# Fitting a helical minibinder to adenylylsulfate kinase

This site asks a binder to satisfy several kinds of chemistry at once. Acidic side chains and exposed loop backbone need polar partners, while aromatic and aliphatic groups nearby need shielding from water. The target is adenylylsulfate kinase from an unclassified Lactobacillus, and the binder is a helical protein of 71 residues.

Target sequence: METKVLVVSGITASGKTSLITALKQICLESTVLSFDDYDIVQLSTTPNIKIPLKKAINQYDISELMLDFKQSYHQIPLILLDFPFGYYHQELRPYIDWVVYLNTPLDITFARQLIRDEQSSNAQEIINWAKTYLSQARPYFVDNQSYVAQSADLILDGTTSIAQEVAQVRKLIE

Starting binder: RRRERRRRRRRARVLAEVRRLLAELDEADRNGSSDEERENLEDRIQILKFLAIQVGDLDLAREIEELEEAR

Co-folded model of the target and the binder:
Amino acid sequence: METKVLVVSGITASGKTSLITALKQICLESTVLSFDDYDIVQLSTTPNIKIPLKKAINQYDISELMLDFKQSYHQIPLILLDFPFGYYHQELRPYIDWVVYLNTPLDITFARQLIRDEQSSNAQEIINWAKTYLSQARPYFVDNQSYVAQSADLILDGTTSIAQEVAQVRKLIE
Amino acid sequence: RRRERRRRRRRARVLAEVRRLLAELDEADRNGSSDEERENLEDRIQILKFLAIQVGDLDLAREIEELEEAR
């Protein structure tokens, strides 16, 4: 059986889960695998790398994801991958048919993430969270958006409706 | 619930690996190891901070940084 593989990439709170859920509802013979469902603590190699993200991607050991992926590959018409690195992980690259990048402005993803994750936090905790966002998270998200999106087959405006996003994805994959 | 169980397990495993890497970094400092060896250990910790950020766990990213600062 031929299996098509669609990757949906984007930073946290960009709207990937909503898009994938909608796609699964209309692609009834599909399955979803999400990077976030795996611990991915082990690193595959220890080459001398200078960080930025593009050099870190292949250090993530995704072997548990690959085991689940291979159980579905050739068994189902479509695999939807919630995967942050687009085409750039060597283990997945040979199988990927399309990458869709969900490009949501950082002010919106910041607000969505804050609303999602900090509902029980007091004012000082939110200030500390924002400091960590500025010092660590924002540079990483900028790097992800700039590096990963450049190879995507389709870049979506994550501020548009889910219906519009689904329509564009359907046009891409037929 | 499944997402929360996965988040707690990942947090624990990431922190355990960071503590191990920091212990190795402390030993490298005591032994006068090369800049390259120390830099490789620091890069591995940074890759785990990127993981925390990517999955949206900024509390974990902050805790990793606090562990680094406490040495």

All structures and binding changes here are computed, and none was measured in the lab. Each round mutates the parent sequence, meaning the best design so far. Mutations are always in the binder, and target residues are identified as such.

## Helix 2 and the target's long loop

In the starting binder, Glu36 only grazes target Asn48, and Asp43 lies against target Ile49 and Ile51. Is the Glu36Phe/Asp43Glu variant predicted to be a stronger binder?

No, it is predicted to be weaker, and the parent stays. Phe36 meets target Pro47, and Glu43 hydrogen-bonds to the backbone of target Asn48 and Ile49. However, binder residues 43, 46 and 50 all lose target Ile51. The new contacts may not repay that loss, though the parent need not be using Ile51 in the best way, and neither mutation can be blamed alone.

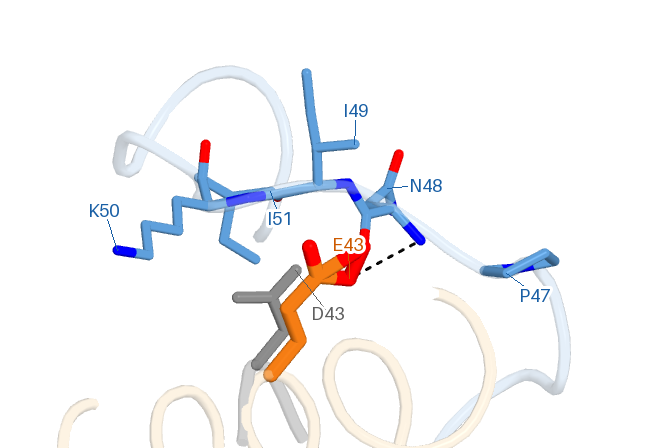
Asp43Glu is shown beside target Pro47 to Ile51, with the old side chain gray, the new one orange and target residues blue. Throughout, dashed lines are the polar contacts of just the one model drawn; the text follows the consensus of the predictions, so the two can differ.

Asp43 has the same neighbors as before, and Phe50 rests on target Ile51, Ala56 and Tyr140. Would you expect Asp43Asn/Phe50Asn to push affinity up or down?

Up, in the prediction, and this becomes the parent sequence. Asn43 hydrogen-bonds to the backbone of target Ile49, and Asn50 keeps only target Tyr140. Target Ile51 is released here too, so losing it cannot by itself explain the previous result. Shedding a charge beside nonpolar residues, or a bulky ring, may let the helix settle better.

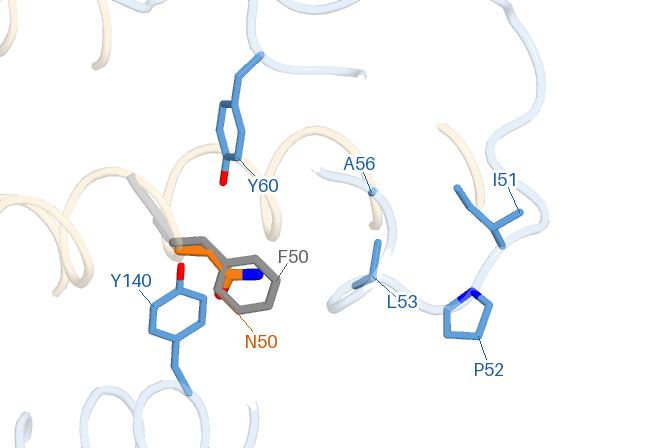
Phe50Asn is shown with target Ile51, Leu53, Ala56, Tyr60 and Tyr140.

Ile47 sits among target Leu43, Ile49, Ala56, Gln59 and Tyr60, while Ala61, on helix 3, scarcely reaches target Gln136. Is Ile47Leu/Ala61Val modelled as stronger or weaker than the parent?

Stronger, and both mutations are carried forward. Leu47 trades target Ile49 and Ala56 for Leu53, Val61 covers target Thr132 and Gln136, and binder Gln46 gains a hydrogen bond to target Gln136. Leucine's shape may suit its hydrophobic patch, and valine may fill a gap, but their contributions cannot be separated.

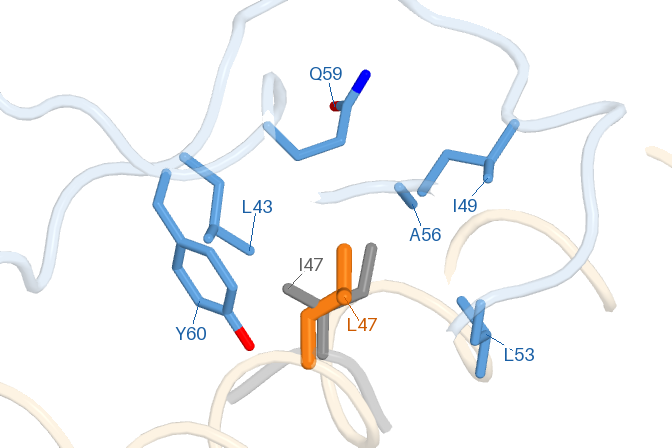
Ile47Leu is shown among target Leu43, Ile49, Leu53, Ala56, Gln59 and Tyr60.

## The aromatic pocket and helix 3

Gln54 touches target Pro84 and hydrogen-bonds to target Tyr140, whereas Glu63 has no lasting partner. Say we engineer in Gln54Ile/Glu63Gln: is the prediction a gain, a loss or no real change?

No real change, so the parent is kept. Ile54 gives up the Tyr140 hydrogen bond but adds target Phe35 and Phe85, and Gln63 stays free. Added nonpolar contact plausibly offsets the lost bond.

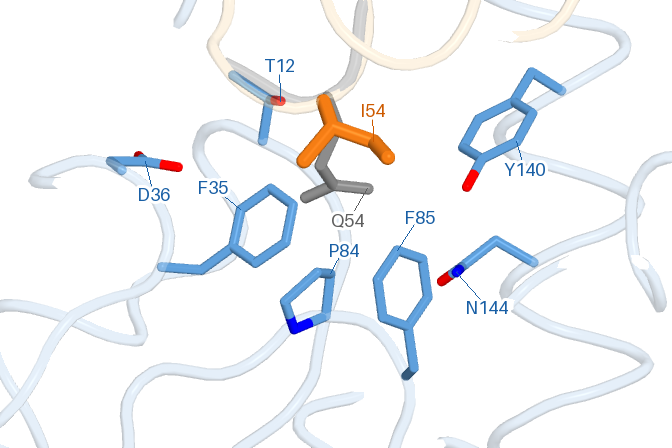
Gln54Ile is shown with target Thr12, Phe35, Pro84, Phe85 and Tyr140.

Gln54 is again the residue beside target Pro84 and Tyr140, and Arg62 leans on target Asn128 and Thr132. Should we expect Gln54Ile/Arg62Gln to bind more strongly?

No, it is predicted to bind about as well, and the parent stands. Ile54 reaches the same phenylalanines. Gln62 hydrogen-bonds to target Thr132 and the Asn128 backbone, while binder Leu58 slips off Thr132. Hydrogen bonds at an edge may bring little because water can supply them too.

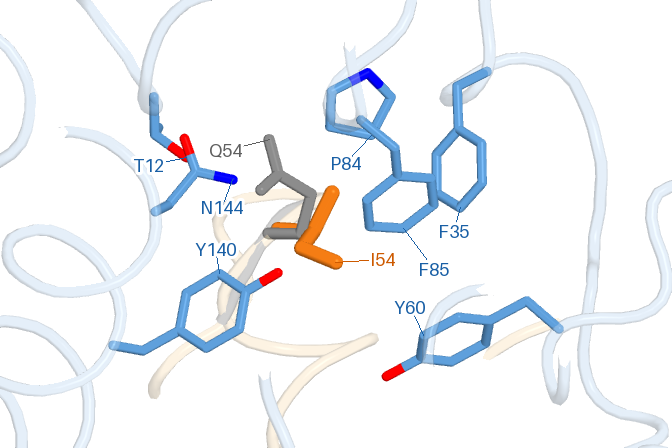
Gln54Ile is shown with target Phe35, Tyr60, Pro84, Phe85 and Tyr140.

## Helix 1 and the surrounding contacts

Arg7 makes no steady contact, but Asn40 hydrogen-bonds to the backbone of target Pro47 and Ile49. Do you think Arg7Gln/Asn40Ser moves predicted affinity up or down?

Neither, it seems, and the parent remains. Gln7 is also free, and Ser40 only brushes the loop. Asparagine's hydrogen bonds appear dispensable, although new contacts from binder Leu48 and Val55, to target Val41 and Asp36, may compensate.

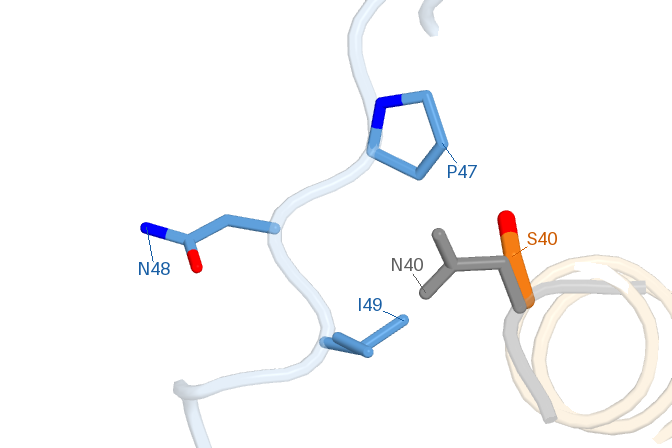
Asn40Ser is shown beside target Pro47, Asn48 and Ile49.

Arg8 has no regular target partner, and Arg62 lies along target Asn128 and Thr132. Is Arg8Ala/Arg62Gln computed to be stronger or weaker than the parent?

It is about on par, so neither mutation is kept. Ala8 stays clear of the target, and Gln62 makes the same hydrogen bonds as before. This suggests that position 62 does not need a positive charge.

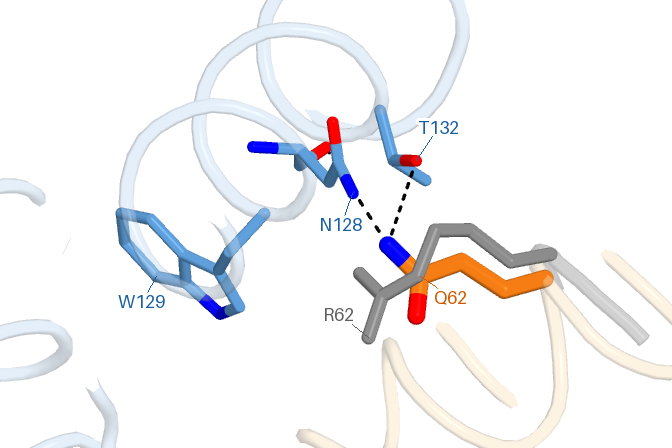
Arg62Gln is shown with target Asn128, Trp129 and Thr132.

Arg13 forms a salt bridge with target Asp39 and touches target Val41, while Gln54 bonds to target Tyr140. With Arg13Lys/Gln54Ile, does the model give a gain, a loss or no real change?

No real change in predicted binding, and the parent holds. Lys13 preserves arginine's contacts, as its charge and long stem allow. Ile54 once more exchanges a hydrogen bond for aromatic neighbors, apparently an even trade.

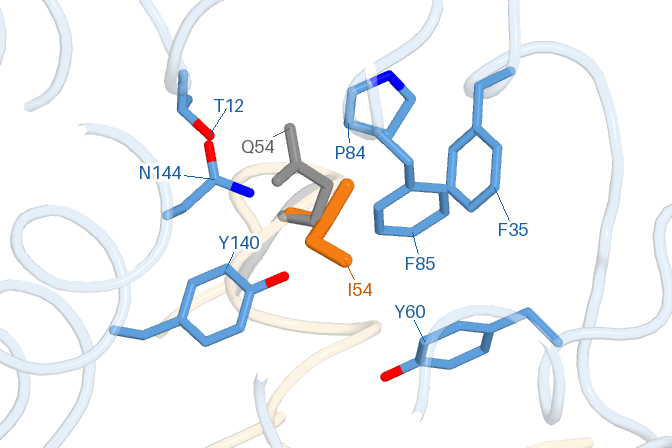
Gln54Ile is shown near target Thr12, Phe35, Pro84, Phe85 and Tyr140.

Arg13 pairs with target Asp39, and Asp29 has no steady contact. Is Arg13Lys/Asp29Glu predicted to be a stronger binder?

No, it comes out about level, leaving the parent in place. Lys13 keeps the salt bridge and Glu29 stays free. Binder Arg6 and Arg10 lose hydrogen bonds to the backbone of target Asp37 and Tyr38, which therefore seem to matter little.

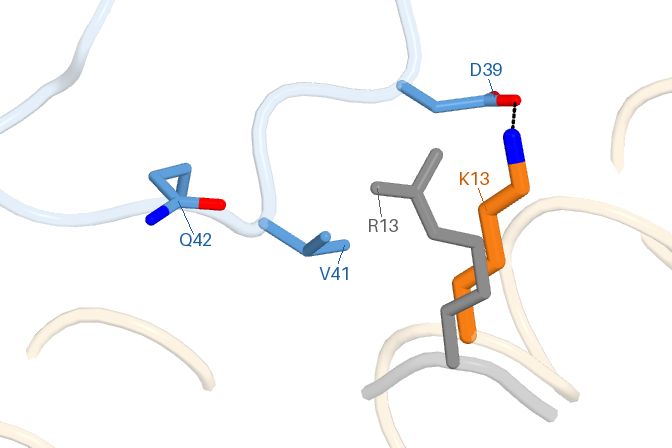
Arg13Lys is shown beside target Asp39, Val41 and Gln42.

The parent has Arg13 bridging to target Asp39 and Asn40 bonding to the target's loop backbone. Which way would you expect Arg13Ile/Asn40Tyr to push affinity?

Down, by the prediction, so the pair is dropped. Ile13 still touches target Asp39 and Val41 but cannot form a salt bridge. Tyr40 rests on target Ile49 without the backbone bonds. Since serine gave up those bonds harmlessly, the missing charge or tyrosine's bulk is the likelier cause.

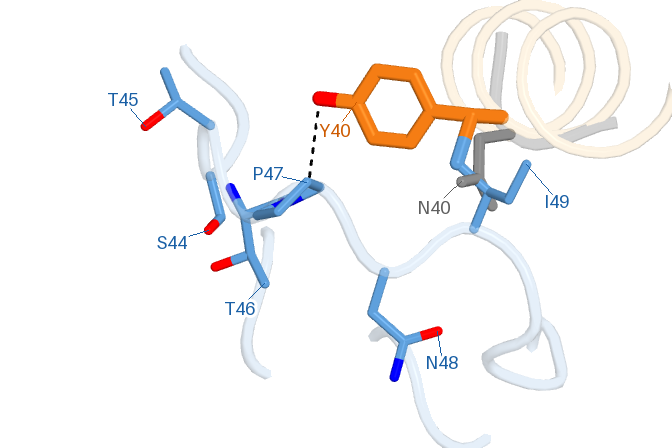
Asn40Tyr is shown along the target loop from Ser44 to Ile49.

## The middle of helix 2

Arg13 faces target Asp39, and Ile53 nestles against target Gln136, Ala137, Tyr140 and Phe141. Is Arg13Lys/Ile53Phe modelled as stronger or weaker than the parent?

Weaker, and the parent is retained. Lys13 keeps its salt bridge. Phe53 meets those same target residues, but the backbone hydrogen bonds from binder positions 53 and 54 to target Thr12 disappear, as does Gln46's bond to target Gln136. Lys13 was tolerated earlier, so the likely cause is a ring too large to let the helix sit close.

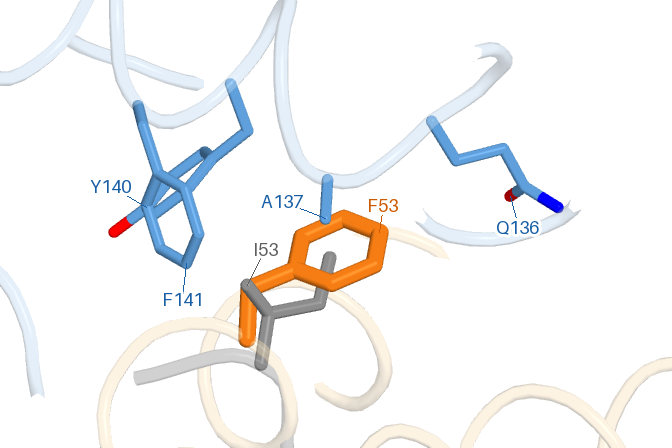
Ile53Phe is shown against target Gln136, Ala137, Tyr140 and Phe141.

In this parent, Glu36 bonds to target Asn48 and forms a salt bridge with target Lys50, while Leu47 contacts target Leu43, Leu53, Gln59 and Tyr60. Say we introduce Glu36Ala/Leu47Tyr: gain, loss or no real change?

A predicted loss, so the parent stays. Ala36 no longer reaches the target. Tyr47 leaves both target leucines, meeting target Pro47 and bonding to the backbone of target Gln59. Either the lost salt bridge or a poor fit of the ring could be responsible.

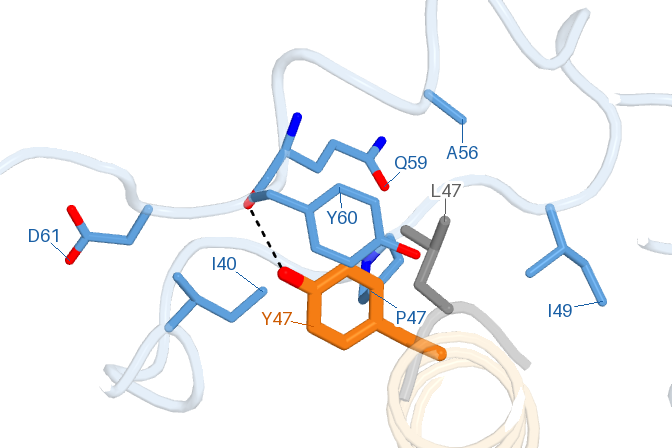
Leu47Tyr is shown with target Pro47, Ile49, Ala56, Gln59 and Tyr60.

Leu47 fills that hydrophobic patch, and Gln54 contacts target Thr12, Pro84 and Tyr140. Is Leu47Val/Gln54Ala expected to bind more strongly?

No, the prediction is weaker binding, and neither mutation is kept. Val47 loses target Leu53 and Gln59, and Ala54 retains only a touch on target Tyr140. Both smaller side chains probably leave space unfilled, though the cost of each is unknown.

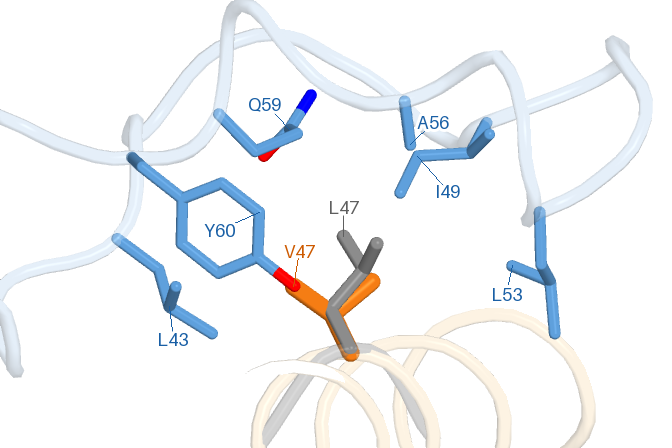
Leu47Val is shown among target Leu43, Leu53, Gln59 and Tyr60.

## The flanks of the interface

Glu65 hydrogen-bonds to target Gln136, and Glu69 has no lasting contact. What is your guess for Glu65Leu/Glu69Ala: affinity up or down?

Neither direction, as modelled, and the parent is unchanged. Leu65 lies against target Gln136, which also loses its bond to binder Gln46, and Ala69 stays free. This edge seems to accept either polar or nonpolar contact.

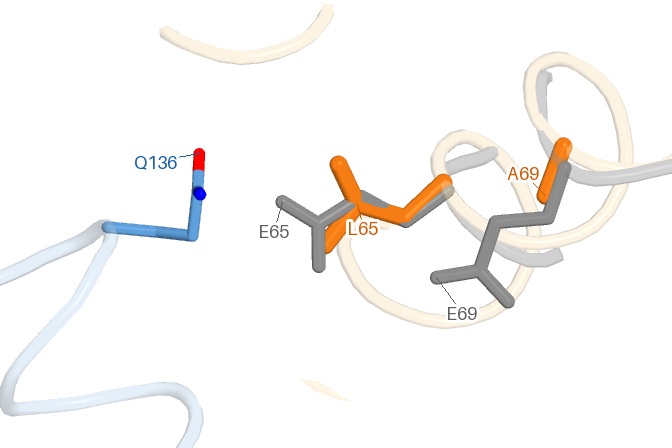
Glu65Leu/Glu69Ala is shown with target Gln136.

Arg13 holds target Asp39, and Asn40 holds the backbone of target Pro47 and Ile49. Is Arg13Lys/Asn40Ser predicted to be stronger or weaker than the parent?

Neither, so the parent stands. Lys13 maintains the salt bridge while Ser40 barely reaches the loop. Compared with Arg13Ile/Asn40Tyr, this supports keeping position 13 positive, position 40 compact, or both.

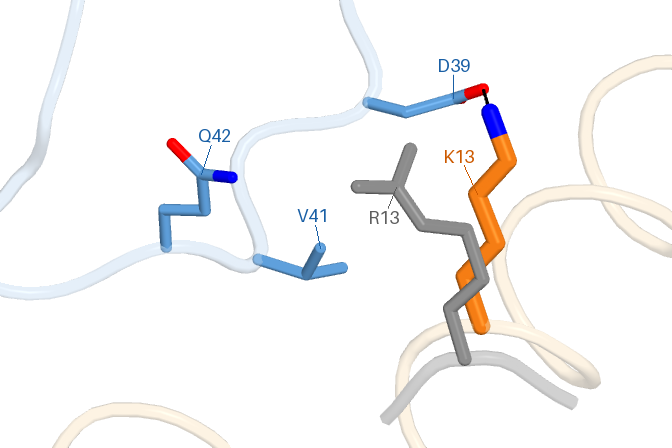
Arg13Lys is shown with target Asp39, Val41 and Gln42.

## What the target wants

The best design carries Asp43Asn/Ile47Leu/Phe50Asn/Ala61Val. Its modelled interface is confident, and it is predicted to bind far better than the starting binder.

Final binder: RRRERRRRRRRARVLAEVRRLLAELDEADRNGSSDEERENLENRIQLLKNLAIQVGDLDLVREIEELEEAR

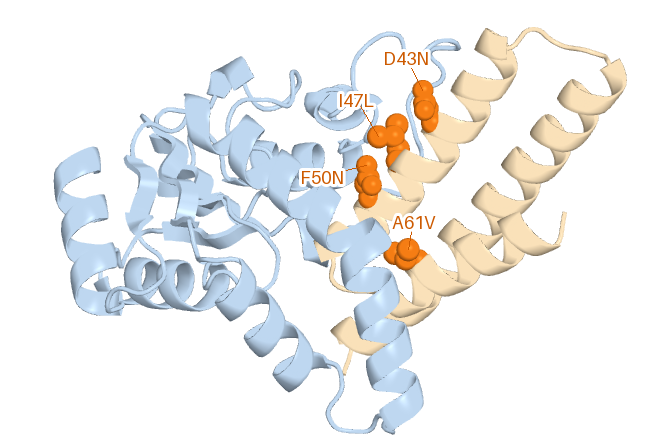
The final complex is shown with the target pale blue, the binder pale orange and side chains that differ from the start as orange spheres.

The predictions favor medium-sized aliphatic side chains at the center of helix 2: leucine at 47, against target Leu43, Leu53 and Tyr60, and isoleucine at 53, against target Tyr140 and Phe141. Position 54 accepts glutamine or isoleucine. Asparagines at 43 and 50 are favored as a pair, and valine at 61 together with Leu47. Binder Leu51 and Leu58 add nonpolar contact but were never varied.

Around this core, the predictions favor arginine or lysine at 13 opposite target Asp39, glutamate at 36 near target Lys50, and asparagine or serine at 40. Positions 62 and 65 look tolerant, as do the mutated positions without target contacts.

They argue against aromatic rings at 36, 40, 47 and 53, shrinking 47 and 54 together, and giving up the salt bridges at 13 and 36. Each warning comes from paired mutations, and the evidence points most clearly at phenylalanine at 53.